Scientist: The target is single-stranded DNA-binding protein from Gammaproteobacteria: MSTHFYGEGNIGSAPDFREFSNGNNEPRRLLRLNVYFDNPVPTKEGFEDRGGFWAPVEIWHRDAERWATLYQKGMRVLVEGRAVKDDWEDADENERVTFKIEARRAGILPYRIESVVLGAKPPAAEPAENE

The starting minibinder is: SEELLELVEAAIDVVHDAVDFVERAIERERRRRARSGSPEARRRIRRLERVLRALQRLQGALFRLENRLA

The two are predicted to dock like this:
Amino acid sequence: MSTHFYGEGNIGSAPDFREFSNGNNEPRRLLRLNVYFDNPVPTKEGFEDRGGFWAPVEIWHRDAERWATLYQKGMRVLVEGRAVKDDWEDADENERVTFKIEARRAGILPYRIESVVLGAKPPAAEPAENE
Amino acid sequence: SEELLELVEAAIDVVHDAVDFVERAIERERRRRARSGSPEARRRIRRLERVLRALQRLQGALFRLENRLA
């Protein structure tokens, strides 16, 4: 089951990168963020906690390994995606029913960011000396 | 006020370091458990996870306060 999700929150732990084999295709690459969302959206059957909630945010992207070095604990993000039921067990192996967010995108809000350096386009290949 | 926001941000940074420390301890214990199956490692993981949950509750409160002040 999934529900459209749009929320804002802070990253609370080091971003986690995982890679999974995909048969003969390129591996599937996952960026996982733990986000505290402090403006929960009330639903008929969902969260009612007006103080906020933690949810894992999963972003599948070929560049997830690099992205895991760019998102940082403490950053505030806007997350757009789908809320999906997530049946987890804690260390006591008790079944839990929580939600995870399968994000289409997570935009960084610039709170506490002092500077940003955009990657330069590679310089145009130097013309061969015969140009 | 800006003074209060600065204090909140400093507190977030301190809690951030504590979260890092606990998360790394959990990962070390998970690797130990994977190697040996030790019940002691499982118990240590549970204790560390309780500490982490308490830190996460504090993180949430601090993030809410930061957002209201910023």

All structures and binding effects here are computed, not measured.

Round one swaps the binder's arginine 42 to lysine, isoleucine 45 to leucine and arginine 46 to asparagine. Arg42 grazes target Asp92, Arg46 salt-bridges it, and Ile45 has no steady contact. Which way does binding move?

Colleague: It is predicted to stay about flat, so the starting design remains the current lead. None of the new residues holds a contact, suggesting that bridge is dispensable.

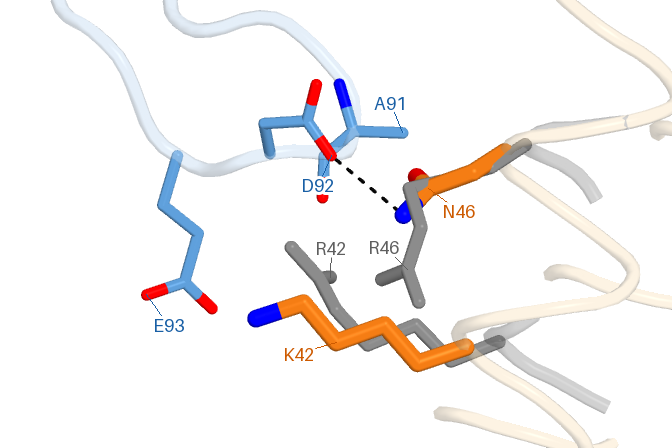
Arginine 46 to asparagine and arginine 42 to lysine near target Asp92, with old side chains gray, new ones orange and target residues blue. Each close-up shows one of several predicted models, with close polar atoms joined by dashes; the text follows the consensus of the predictions, so the two can differ.

Scientist: Next come glutamate 23 to tyrosine, isoleucine 45 to glutamine and arginine 64 to tyrosine. Glu23 brushes target Ser13, while Arg64 hydrogen-bonds to target Tyr36 and rests against Asp38. Is association less stable?

Colleague: Yes, far less in the prediction, with no reliable placement for the binder. Losing Arg64's hydrogen bond may contribute.

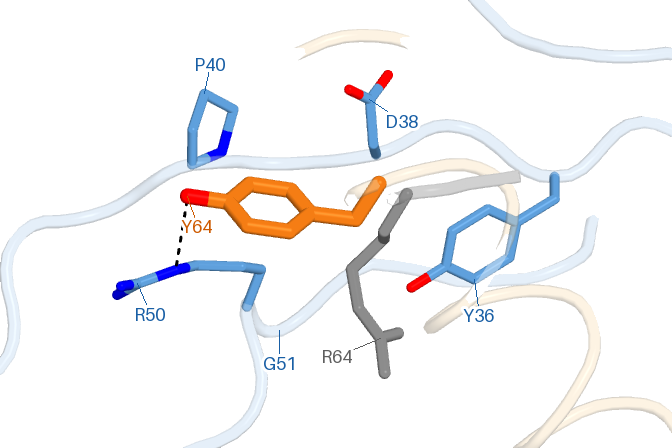
Arginine 64 to tyrosine near target Tyr36 and Asp38.

Scientist: Take glutamate 23 to lysine with glycine 60 to asparagine. Gly60 skims target Tyr36 and Trp54. Stronger binder, weaker or no change?

Colleague: Much weaker, as modelled, and the pose is uncertain. Asparagine might crowd those rings, but either swap could be responsible.

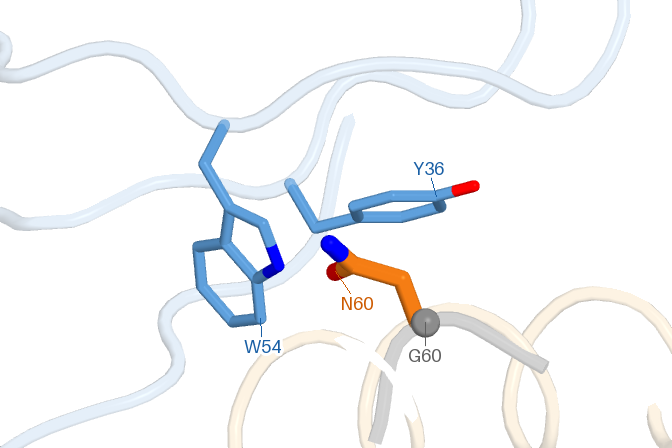
Glycine 60 to asparagine, overlaid on the earlier pose, beside target Tyr36 and Trp54.

Scientist: Where does binding go with aspartate 20 to asparagine, glutamate 49 to histidine and arginine 64 to glutamine? Asp20 salt-bridges target Lys73, Glu49 has no steady partner, and Arg64 holds target Tyr36.

Colleague: Sharply downward in the prediction, without a trustworthy pose. Removing two charged contact residues together plausibly explains it.

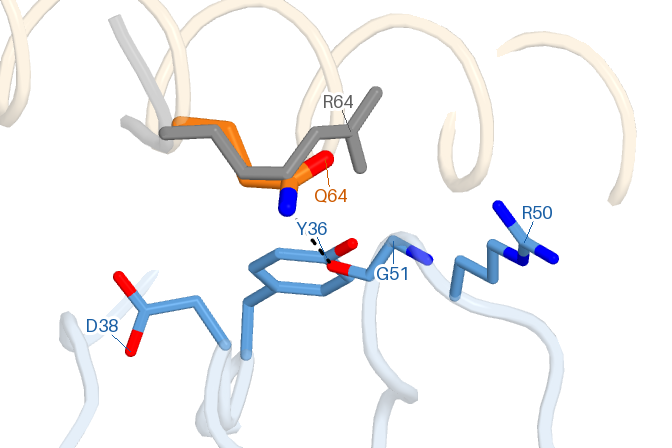
Arginine 64 to glutamine near target Tyr36 and Asp38.

Scientist: Does glutamate 23 to lysine alone, at that light contact with target Ser13, destabilize association?

Colleague: Yes, the computed loss is large, and the pose is again uncertain. So slight a contact doesn't explain it. This swap alone could account for round three, leaving Asn60's effect unknown.

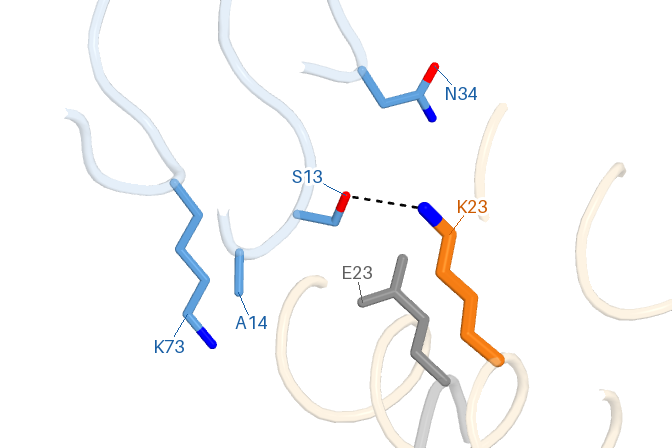
Glutamate 23 to lysine near target Ser13 and Lys73.

Scientist: How would you sort alanine 70 to glutamine? Ala70, at the binder's tip, leans on target Tyr111.

Colleague: A stronger binder by prediction, and it becomes the current lead. Gln70 still meets Tyr111, and its longer side chain may cover more of the ring.

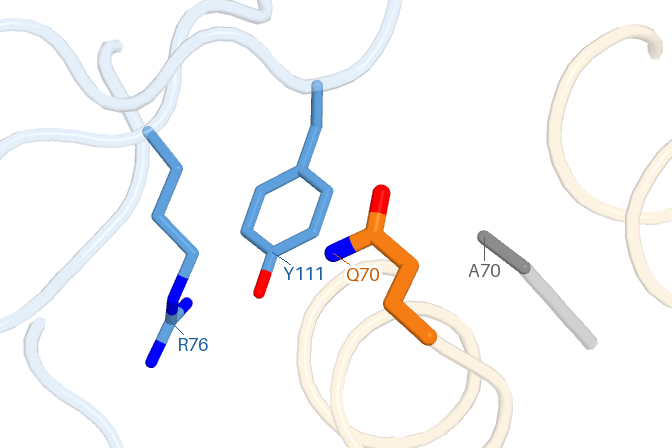
Alanine 70 to glutamine beside target Tyr111 and Arg76.

Scientist: Now glutamate 9 to alanine and aspartate 13 to arginine. Both acids, on the first helix, salt-bridge target Arg112. Which way does binding move?

Colleague: Downward, as computed. Ala9 hardly reaches Arg112, and Arg13 puts a positive charge beside it. Trading two attractions for a repulsion is the likely cost.

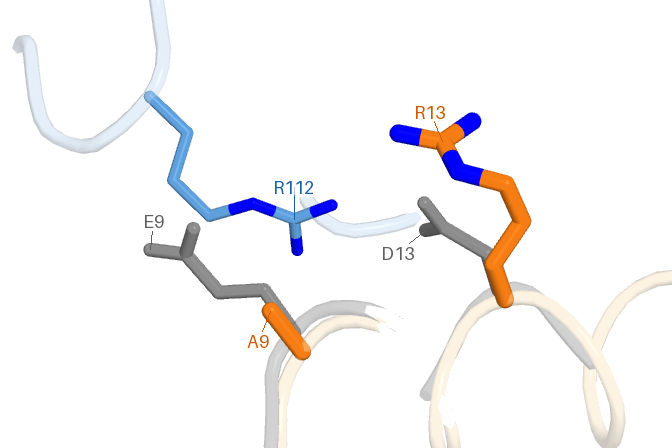
Glutamate 9 to alanine and aspartate 13 to arginine around target Arg112.

Scientist: Does glutamine 70 to arginine, against target Tyr111, make association less stable?

Colleague: No, predicted stability is about the same, so Gln70 stays. Arg70 keeps the ring contact but approaches positively charged target Arg76, perhaps offsetting any benefit of its length.

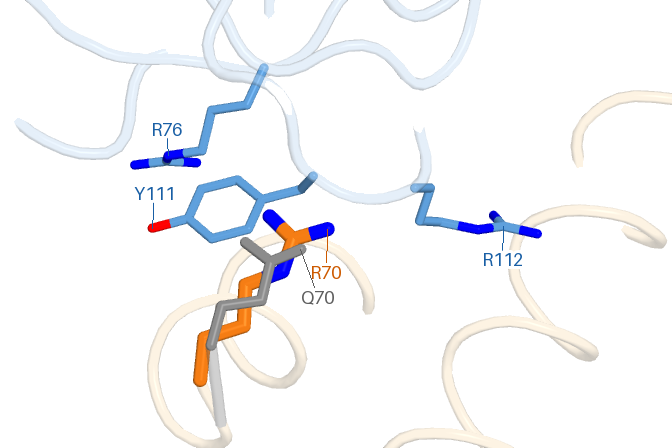
Glutamine 70 to arginine near target Tyr111 and Arg76.

Scientist: Histidine 16 to alanine changes a residue lying against target Lys73. Stronger, weaker or unchanged?

Colleague: Stronger in the model, and it is carried forward. Ala16 still touches Lys73, and the binder's Asp17 gains a salt bridge to it. The smaller side chain probably makes room for that pairing.

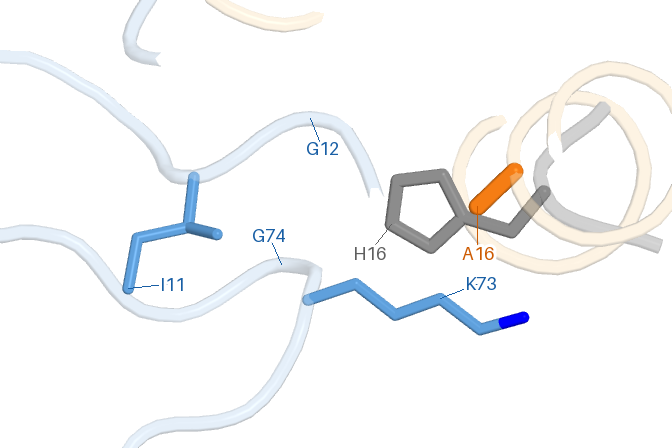
Histidine 16 to alanine beside target Lys73 and Gly74.

Scientist: Consider aspartate 20 to isoleucine, glutamate 23 to asparagine and glutamine 56 to leucine. Asp20 bridges to target Lys73, Glu23 grazes Ser13, and Gln56 lies against Trp54 with a backbone hydrogen bond. Up or down?

Colleague: Far down, by prediction. Leu56 preserves both Trp54 contacts, but Ile20 scarcely meets Lys73 and Asn23 has no steady partner. Asp17 loses its bridge too, and the binder's Asn67 loses a hydrogen bond to target Asp38. I suspect mainly the loss of both Lys73 bridges.

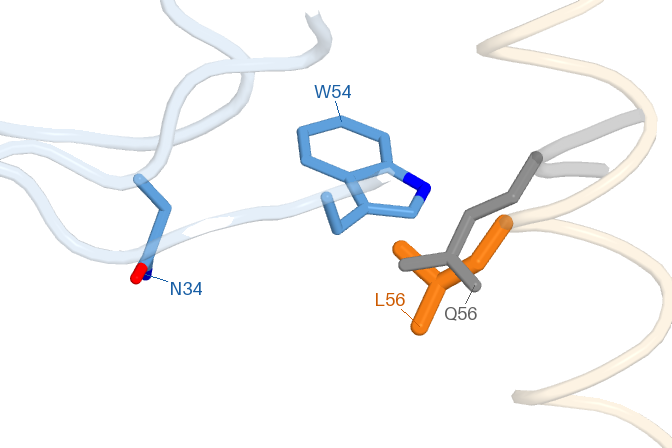
Glutamine 56 to leucine near target Trp54 and Asn34.

Scientist: Aspartate 13 to tryptophan replaces a salt-bridge partner of target Arg112. Is association less stable?

Colleague: Yes, much less as modelled. Trp13 settles against target Lys73, while the binder's Glu66 picks up a bridge to Arg112. Apparently neither makes up for losing the small acid here.

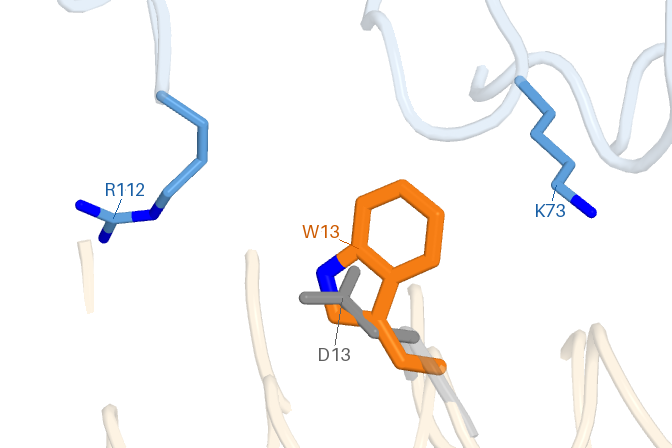
Aspartate 13 to tryptophan near target Arg112 and Lys73.

Scientist: Which bin takes phenylalanine 63 to serine? Phe63, on the second helix, covers target Asn10, Gly12, Tyr36 and Trp54.

Colleague: Much weaker predicted binding, with no dependable pose. Target Gly12 has no side chain, so the strands there likely offer a hollow that a ring fills and serine cannot.

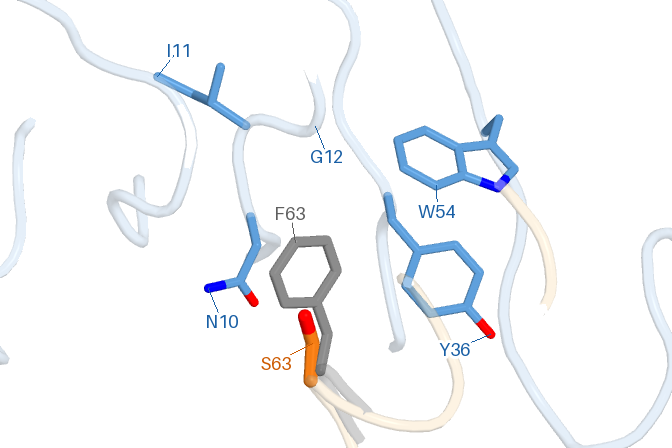
Phenylalanine 63 to serine, overlaid on the earlier pose, by target Asn10, Gly12, Tyr36 and Trp54.

Scientist: Next are glutamate 9 to arginine and glycine 60 to alanine. Glu9 salt-bridges target Arg112, and Gly60 skims Tyr36 and Trp54. Where does binding go?

Colleague: Upward in the prediction, and both join the current lead. Arg9 lies against Arg112 despite their like charges, and Ala60 now rests on Tyr36. Alanine's methyl may fill a gap and steady the helix, but neither swap is tested alone.

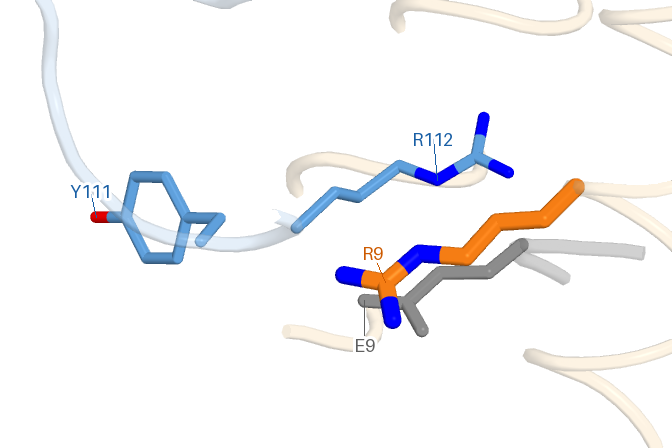
Glutamate 9 to arginine beside target Arg112 and Tyr111.

Scientist: Take isoleucine 12 to leucine, glutamate 23 to lysine and arginine 31 to glutamate. Ile12 brushes target Arg112, Glu23 now hydrogen-bonds to Ser13, and Arg31 has no steady contact. Is association destabilized?

Colleague: No, it is computed to be more stable, and all three are kept. Leu12 and Glu31 hold no contacts. Lys23 hydrogen-bonds to Ser13 and rests against it, while the binder's Asp20 gains contact with target Ala14. Given round five, lysine's effect evidently depends on the surrounding sequence.

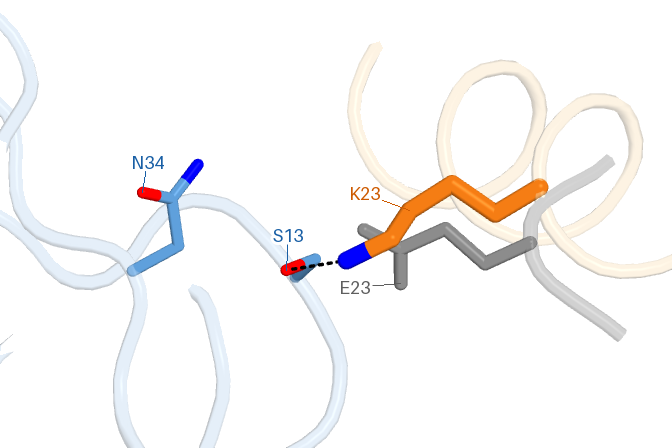
Glutamate 23 to lysine near target Ser13 and Asn34.

Scientist: Sort arginine 9 to methionine with alanine 16 to arginine. The old residues touch target Arg112 and Lys73, respectively.

Colleague: A far weaker binder by prediction, with its placement unresolved. A bulky positive residue at 16 could crowd and repel Lys73, though Met9 may share the blame.

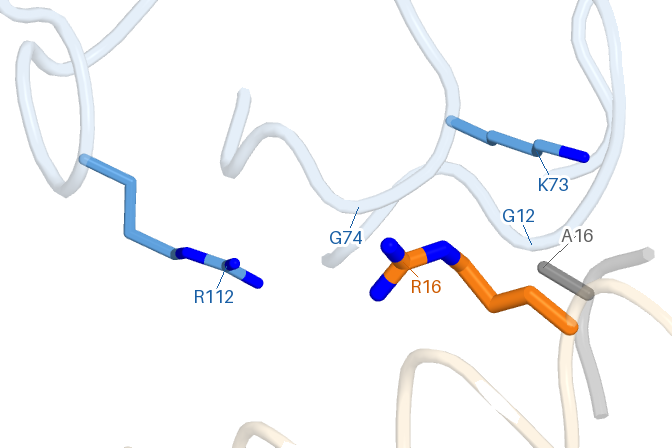
Alanine 16 to arginine near target Lys73 and Gly74.

Scientist: What direction for arginine 9 to aspartate with phenylalanine 63 to histidine? Arg9 flanks target Arg112, and Phe63 covers the patch around Gly12.

Colleague: Steeply downward, as computed, with no convincing pose. Asp9 ought to suit Arg112's charge, so I suspect histidine is too small and polar for the patch, consistent with the serine result.

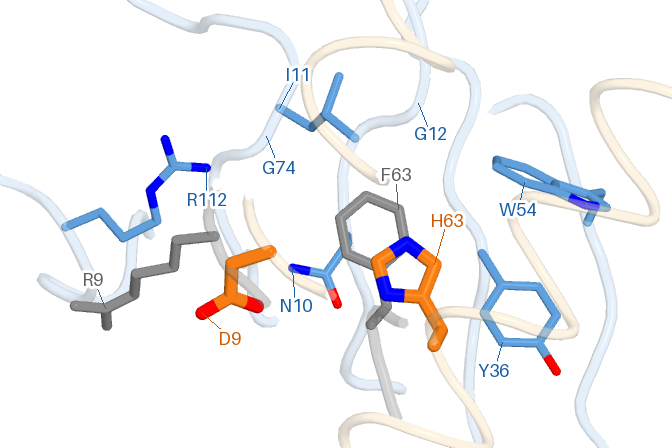
Phenylalanine 63 to histidine and arginine 9 to aspartate near target Gly12, Tyr36, Trp54 and Arg112.

Scientist: Now aspartate 13 to glutamine, valine 19 to tyrosine and arginine 64 to methionine. Asp13 bridges to target Arg112, Val19 grazes Gly12 and Ser13, and Arg64 bonds to Tyr36 and Asp49. Does stability fall?

Colleague: Yes, greatly, in the model. Gln13 has no steady partner, Tyr19 leans on target Ser13, and Met64 touches target Asp38, Pro40 and Asp49 without polar bonds. The binder's Asp20 and Lys23 also lose hydrogen bonds. Nonpolar contact seems a poor substitute for that network.

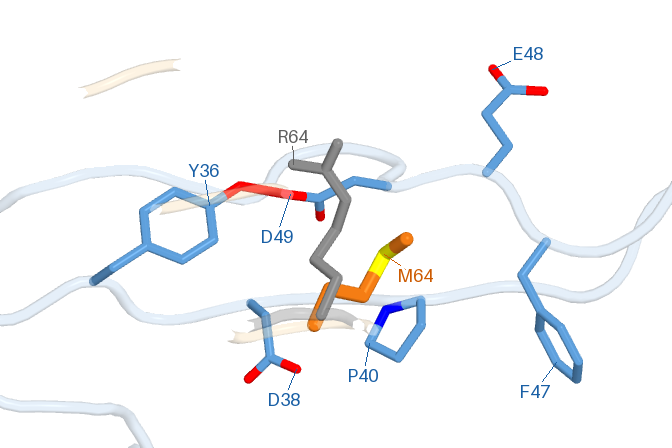
Arginine 64 to methionine near target Tyr36, Asp38, Pro40 and Asp49.

Scientist: Which bin for aspartate 17 to glutamine, lysine 23 to threonine and arginine 46 to tyrosine? The old residues bond to target Lys73, Ser13 and Asp92, respectively.

Colleague: Weaker, by prediction. All three lose their contacts, and Asp20 slips off target Ser13 and Ala14, although Phe63 gains target Gly74. Since Arg46 looked dispensable earlier, the first-helix swaps probably matter more.

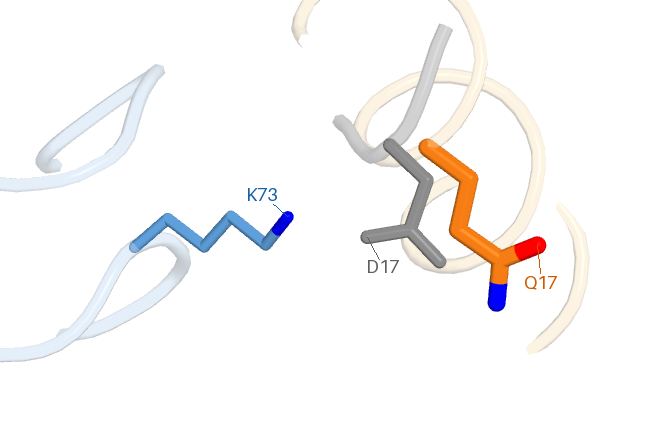
Aspartate 17 to glutamine near target Lys73.

Scientist: Glutamate 31 to arginine reverses an earlier swap at a position without steady target contact. Which way does binding move?

Colleague: Essentially nowhere in the prediction, so Glu31 stays. Arg31 has no partner either, though the binder's Arg33 gains a bridge to target Glu93. Round fourteen's gain therefore probably owes little to position 31.

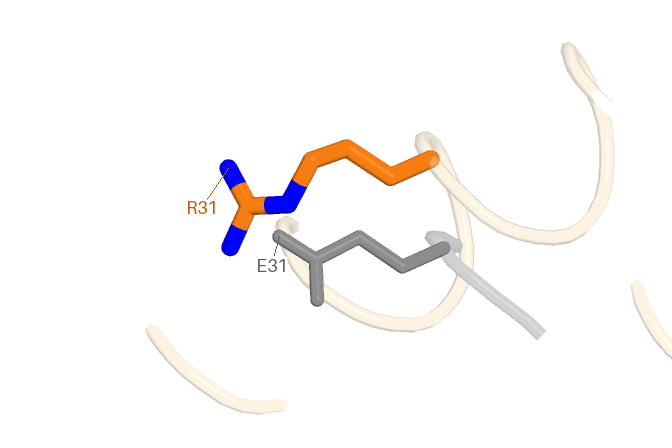
Glutamate 31 to arginine, with no target residue close enough to draw.

Scientist: Which design comes out best overall?

Colleague: The one from round fourteen, carrying Arg9, Leu12, Ala16, Lys23, Glu31, Ala60 and Gln70. It is predicted to bind far better than the start, with a confidently modelled interface: SEELLELVRAALDVVADAVDFVKRAIERERERRARSGSPEARRRIRRLERVLRALQRLQAALFRLENRLQ

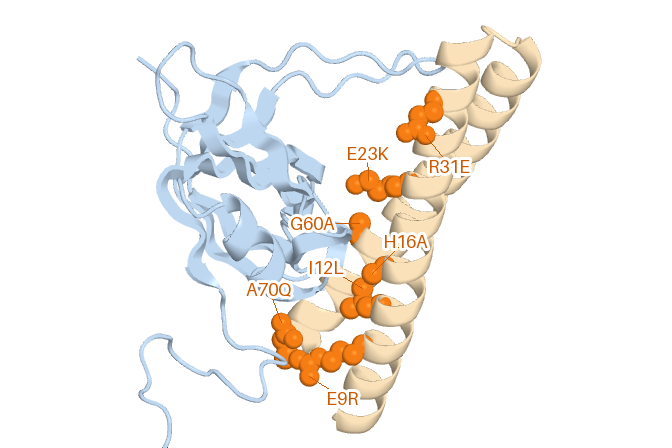
The final complex, with the target pale blue, the binder pale orange and side chains that differ from the start as orange spheres.

Scientist: So what does this target want from a binder?

Colleague: On the second helix, the predictions favor phenylalanine at 63 over target Asn10, Gly12, Tyr36 and Trp54, and arginine at 64 for target Tyr36 and Asp49. Alanine fits at 60, and glutamine or arginine at 70 suits target Tyr111.

On the first helix, they favor acids facing the target's positive charges: Asp13 for Arg112, and Asp17 and Asp20 for Lys73, with a small residue at 16. Position 9 tolerates either charge, position 23 depends on context, and 31 and 46 seem to matter little.

They argue against small polar residues at 63, bulk at 13 or 16, and giving up the charges at 13, 17, 20 or 64, though the evidence for those last three comes only from combined swaps.